Q: The target is the bacterial divalent-cation tolerance protein CutA: MSTPLPGTSTEGLLAVITTVATRDDALRLAHALVGQRLVACAQLSAIESVYVWAGAVQQEPEYRLLFKTTTARYPALVAALQALHPYELPAIVAVPLEASAAFADWVRAGTQS

The starting minibinder is: SKIDEGIAIVRAFLEYGLKYGFSPKRGMQVYFALIRMGLYDERLERLFEAYARARETEEKIRVIEQMIEHLERRRQ

A: Every structure and binding outcome here is a computed prediction, not a measurement.

Q: So if I introduce M28E, F32Y and R36K into the binder, does predicted binding go down?

A: Yes, it drops, so the starting design remains our reference. On binder helix 2, M28 lies against the target's Y51 and W53, F32 against its E88 and L89, and R36 forms a salt bridge with its E88. A charge beside those aromatic rings may be costly, but the new design has no reliable pose, and no single replacement can be blamed.

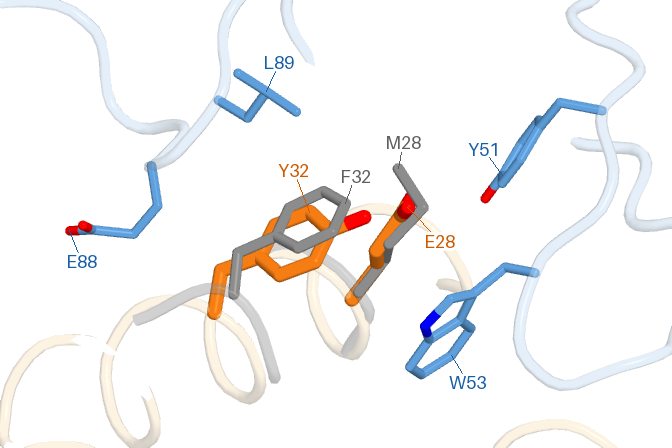
F32Y and M28E are shown near target Y51, W53, E88 and L89, with old side chains gray, new ones orange and target residues blue. In every panel, a dashed line is a polar contact in that particular model; a bond that most other predictions lack is treated as absent in the text.

Q: Do K25Y and G27M improve predicted binding to the target?

A: No, they make it far worse. The reference's K25 pairs with target E62 and has backbone hydrogen bonds with target Y51 and E60, while G27 just grazes target W53. Tyrosine gives up the charge and methionine may crowd the ring, though the new contacts are too uncertain to confirm this.

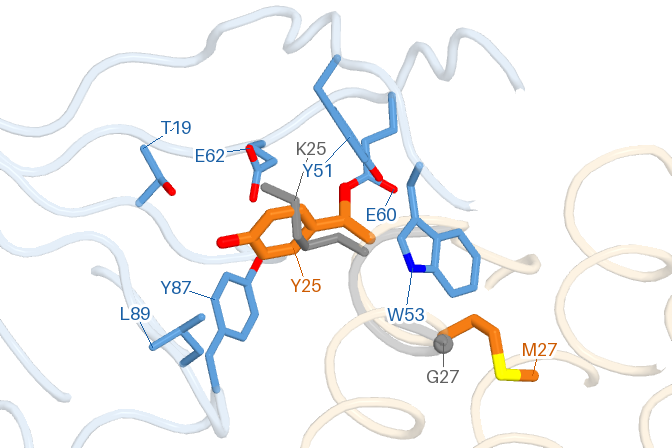
K25Y and G27M are shown with target Y51, W53, E60, E62 and Y87.

Q: Do R26V, F32I and E49R weaken the modelled interaction?

A: No, it tightens, and this design becomes the reference. I32 keeps phenylalanine's contacts with target E88 and L89, R49 on helix 3 gains a hydrogen bond to the backbone of target A54, and position 26 stays peripheral. On helix 1, binder Y16 and Y20 also gain hydrogen bonds to target D25 and D24, respectively. The binder may sit better overall, but the credit cannot be divided.

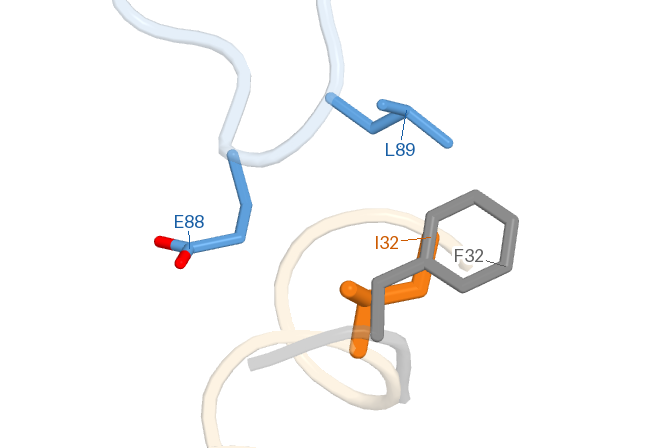
F32I is shown beside target E88 and L89.

Q: If I introduce P24T, does predicted binding go down?

A: No, it holds about steady, and the reference keeps proline. Both residues rest against target W53 and Q58, and threonine trades packing on target E60 for a backbone hydrogen bond. Nearby packing is both gained and lost, so the changes may cancel.

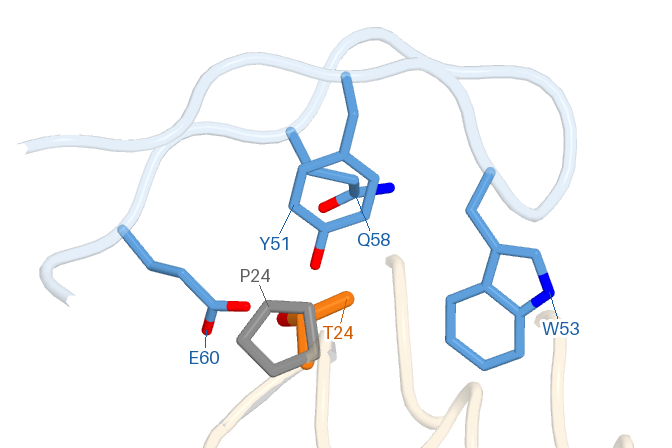
P24T is shown with target Y51, W53, Q58 and E60.

Q: Does Y31E improve predicted binding?

A: Yes, and it joins the reference. Tyrosine at this helix 2 position hardly reaches target W53, whereas glutamate lies against it and forms a hydrogen bond. The indole NH of tryptophan is a natural donor to a carboxylate, which plausibly explains the gain.

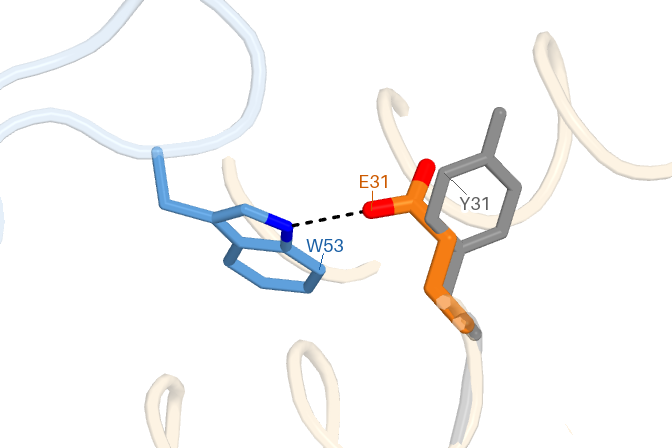
Y31E is shown beside target W53.

Q: Do Q29L, R36I and F48L weaken the modelled interaction?

A: Yes, greatly. In the reference, Q29 hydrogen-bonds to the backbone of target E88 and L89, R36 pairs with that same E88, and F48 meets target W53. No dependable pose emerges, but the aliphatic side chains at 29 and 36 cannot make those polar links, which probably contributes.

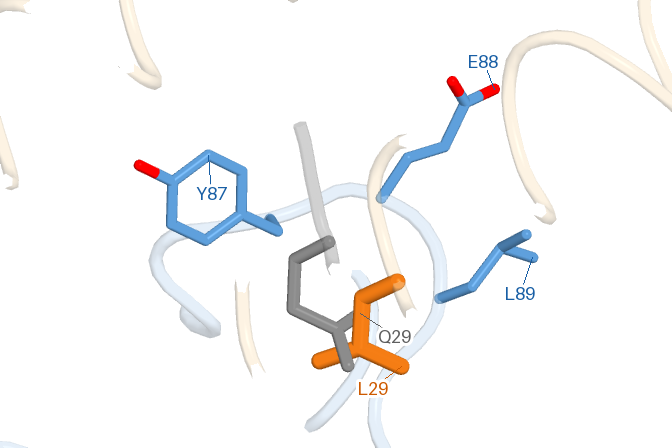
Q29L is shown with target Y87, E88 and L89.

Q: If I introduce F48P, does predicted binding go down?

A: Yes, it drops. Both side chains touch target W53, so the contacts alone do not explain it. Proline offers less surface and may distort helix 3.

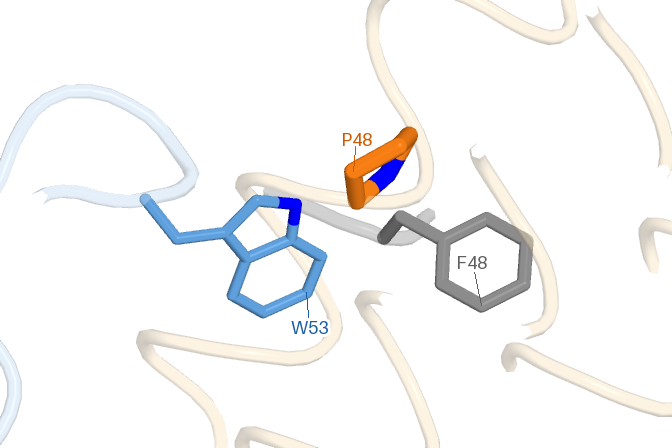
F48P is shown beside target W53.

Q: Do Y20L and P24H improve predicted binding?

A: No, they make it worse. H24 keeps proline's contact with target W53 and gains hydrogen bonds with target Q58 and E60. However, L20 loses tyrosine's hydrogen bond to target D24 and most of its contact with T22, while binder Y16 releases target T22 and D25. A looser helix 1 may outweigh the new bonds.

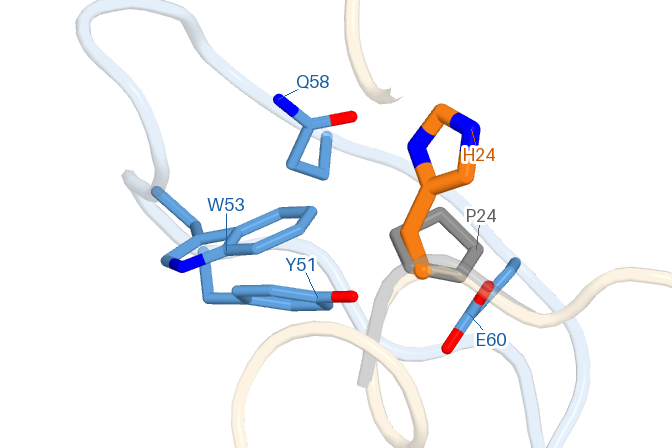
P24H is shown with target Y51, W53, Q58 and E60.

Q: Do Y20L, Q29M and R53I weaken the modelled interaction?

A: Yes, they weaken it. M29 fits against target Y87, E88 and L89 but lacks glutamine's hydrogen bonds to the backbone there. Helix 1 again loses its hold around target T22, and binder position 53 is marginal before and after. Either set of lost polar contacts could be responsible.

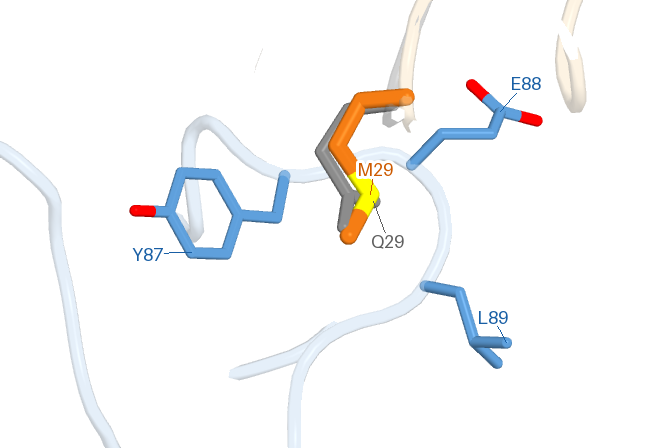
Q29M is shown with target Y87, E88 and L89.

Q: So if I introduce P24H, Q29W and R49W, does predicted binding go down?

A: Yes, it drops sharply, and the binder cannot be placed with confidence. In the reference, P24 nestles against target W53, Q58 and E60, Q29 bonds to the target's E88 loop, and R49 now only skims target A54 and G55. Bulky tryptophan at 29 is a plausible cause, though this design does not isolate it.

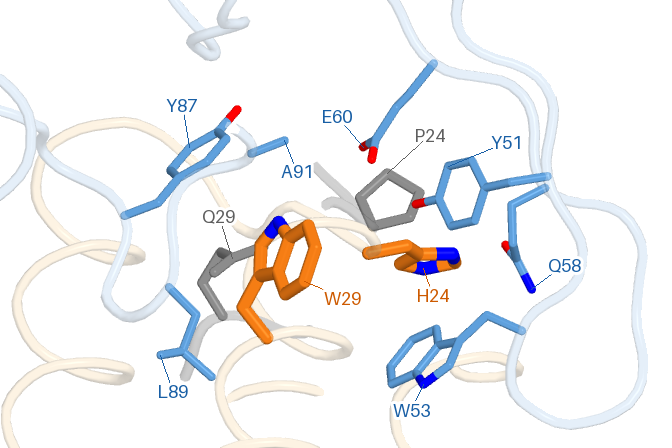
P24H and Q29W are shown with target W53, Q58, E60, Y87 and L89.

Q: Does the binder replacement Y51K improve predicted binding?

A: No, it makes it far worse. This helix 3 tyrosine leans on target W53, which lysine scarcely reaches. Binder Y16 also loses target T22 and D25, suggesting that the aromatic ring helps seat the whole binder.

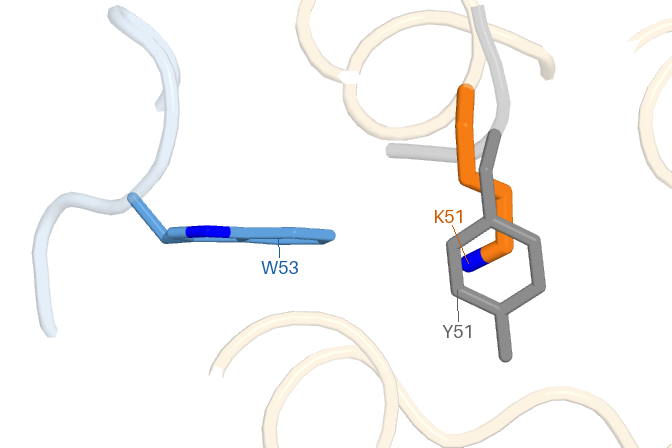
Binder Y51K is shown beside target W53.

Q: Do K25I and I32F weaken the modelled interaction?

A: Yes, by a large margin. I25 retains the backbone hydrogen bonds but loses the salt bridge to target E62, while F32 covers target E88 and L89 as isoleucine does. Binder S23 and R36 also lose hydrogen bonds to target E60 and E88, respectively. The missing charge probably matters, although restoring phenylalanine may contribute.

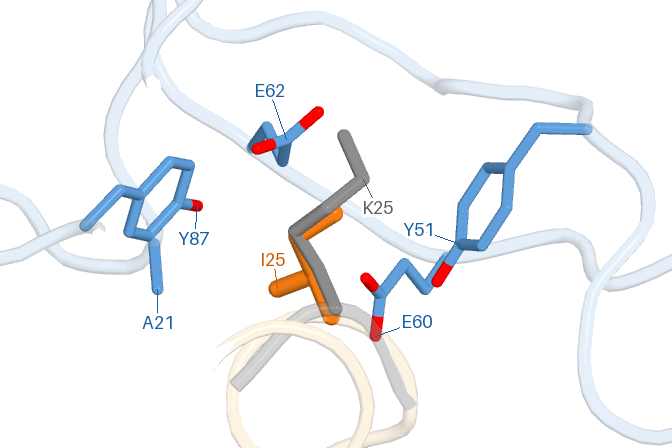
K25I is shown with target Y51, E60, E62 and Y87.

Q: If I introduce K25M alone, does predicted binding go down?

A: Yes, it drops. Methionine preserves lysine's backbone hydrogen bonds and its packing against target Y51 and Y87. Only the salt bridge to target E62 disappears, which points to the value of the positive charge.

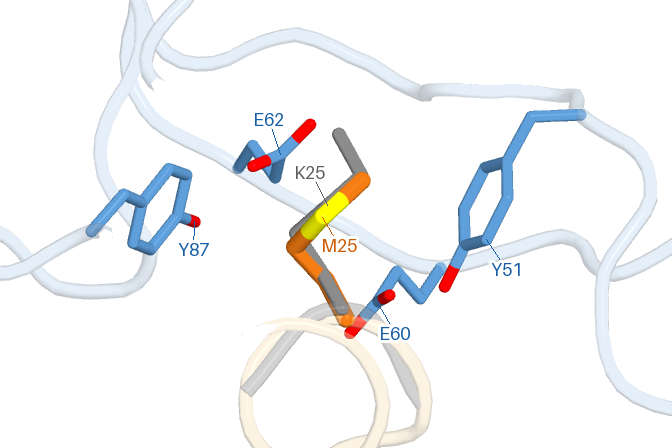
K25M is shown with target Y51, E60, E62 and Y87.

Q: Do M37R and R49W improve predicted binding?

A: Yes, and both enter the reference. M37 on helix 2 has no lasting contact with the target, but arginine forms a salt bridge with target E88, alongside binder R36. W49, like the arginine it replaces, only brushes target A54. The added charge pair is the likelier explanation, though neither replacement appears alone.

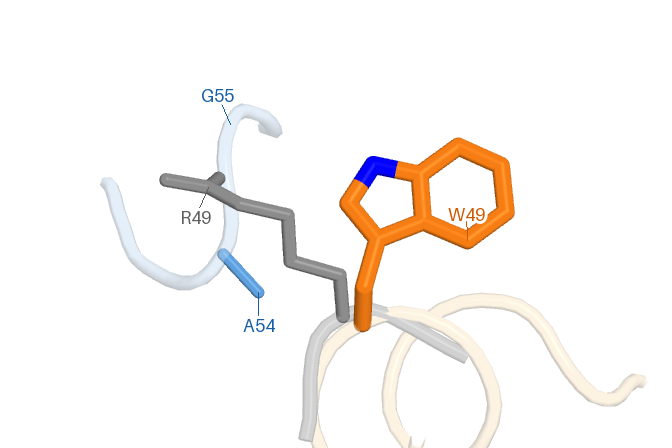
R49W is shown near target A54 and G55.

Q: Does K25W weaken the modelled interaction?

A: Yes, severely. Tryptophan keeps the backbone hydrogen bonds and touches target E62, but cannot form lysine's salt bridge. Binder M28 also loses contact with target Y51, so bulk may add to the cost of the missing charge.

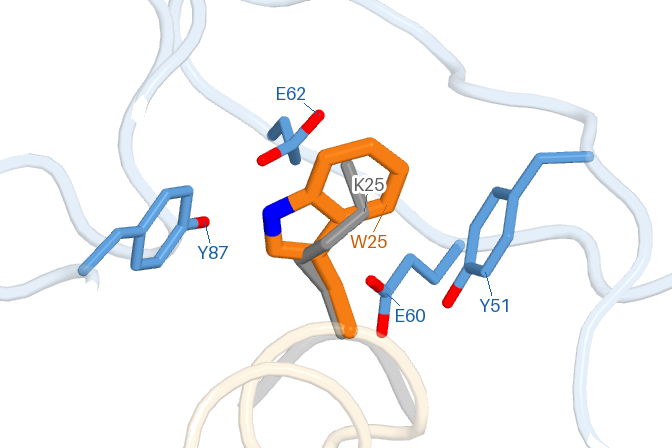
K25W is shown with target Y51, E60, E62 and Y87.

Q: If I introduce Y20R, does predicted binding go down?

A: Yes, it drops. Arginine makes a salt bridge with target D24, but gives up tyrosine's hydrogen bond there and its packing against target T22 and D24. Binder Y16 loses T22 as well. The charge pair apparently cannot make up for the fit of the two tyrosines.

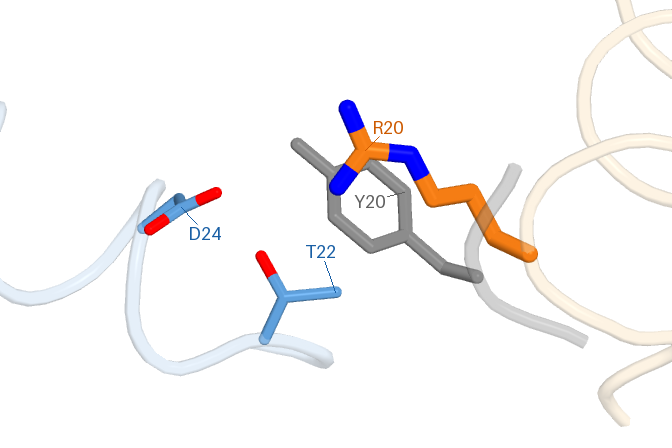
Y20R is shown beside target T22 and D24.

Q: Does K25R improve predicted binding?

A: No, it's roughly neutral, so lysine stays. Arginine maintains the backbone hydrogen bonds, the contacts with target Y51 and Y87, and the salt bridge to target E62. This supports the idea that the site suits a long, positively charged side chain.

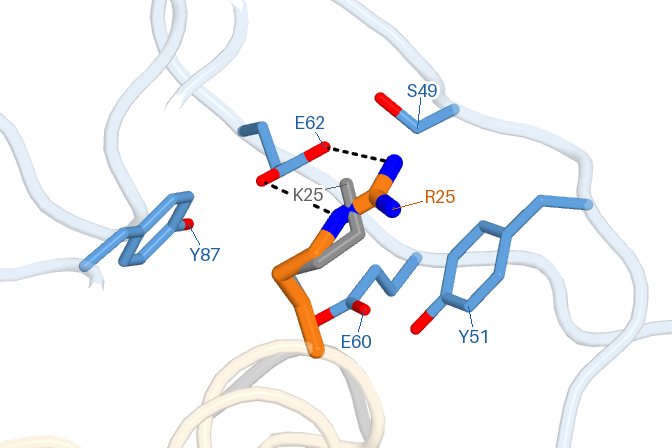
K25R is shown with target Y51, E60, E62 and Y87.

Q: Does Q29Y weaken the modelled interaction?

A: Yes, substantially. Tyrosine lies along target Y87, E88 and L89 and still bonds to the backbone of L89, but loses the bond to that of E88. Glutamine's slimmer amide, able to donate and accept through separate atoms, seems better matched to this loop.

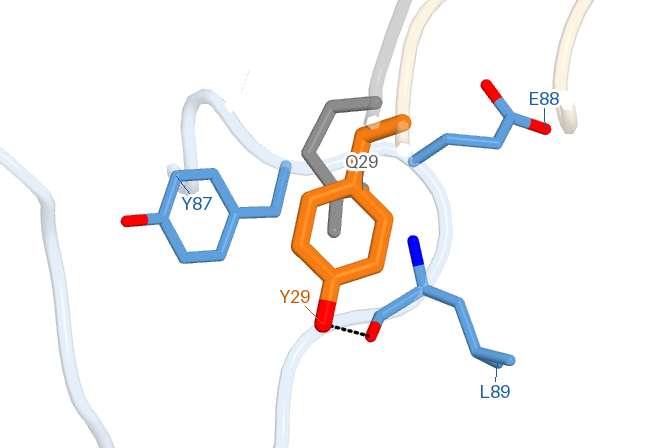
Q29Y is shown with target Y87, E88 and L89.

Q: If I introduce G27E, does predicted binding go down?

A: Yes, it drops steeply. Glutamate hydrogen-bonds to target W53, which glycine only grazes, but binder P24 and F48 lose their packing against that ring, and M28 loses target Y51. A side chain here probably disturbs the surrounding fit.

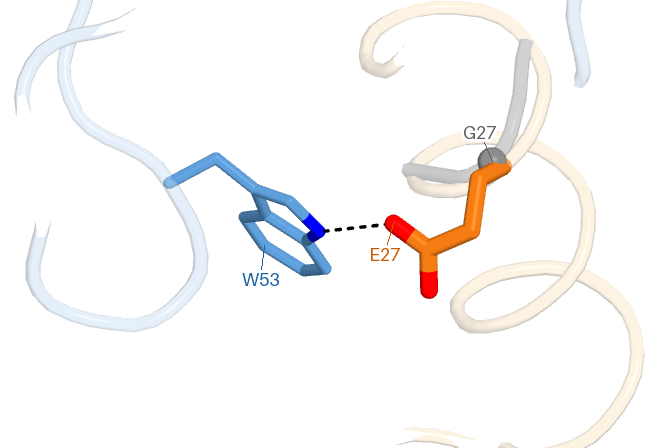
G27E is shown beside target W53.

Q: Which design ranks best overall?

A: The one carrying R26V, Y31E, F32I, M37R and E49W relative to the start. It is predicted to bind far better than the starting design, and its interface is modelled with confidence.

Its sequence is: SKIDEGIAIVRAFLEYGLKYGFSPKVGMQVEIALIRRGLYDERLERLFWAYARARETEEKIRVIEQMIEHLERRRQ

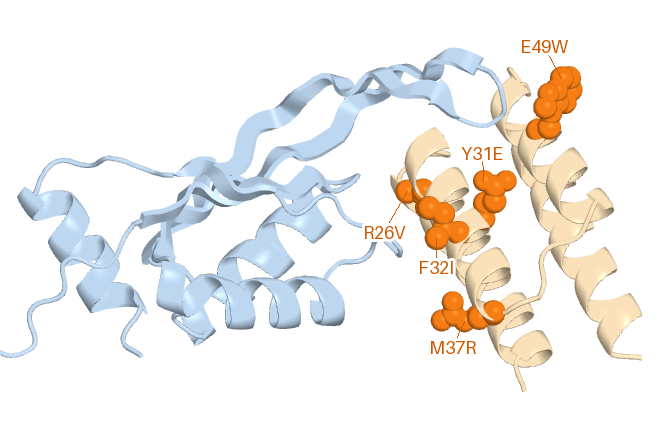
The whole complex is shown with the target pale blue, the binder pale orange and side chains that differ from the start as orange spheres.

Q: What does this target want from a binder?

A: The predictions favor surrounding target W53 with close packing from binder P24, M28, F48, Y51 and A52, plus a hydrogen bond acceptor at 31, with glycine leaving room at 27. They favor lysine or arginine at binder position 25 for target E62. For the target's loop from Y87 to L89, they prefer glutamine at 29 to bond with the backbone, and the best design has isoleucine at 32 and arginines at 36 and 37 around target E88. Binder Y16 and Y20 supply packing and hydrogen bonds at target T22, D24 and D25.

They disfavor uncharged residues at binder position 25, hydrophobic or aromatic replacements at 29, glutamate at 27, proline at 48, and loss of the tyrosines at 20 and 51. Added polar contacts fare best in these models when the existing packing around them largely survives.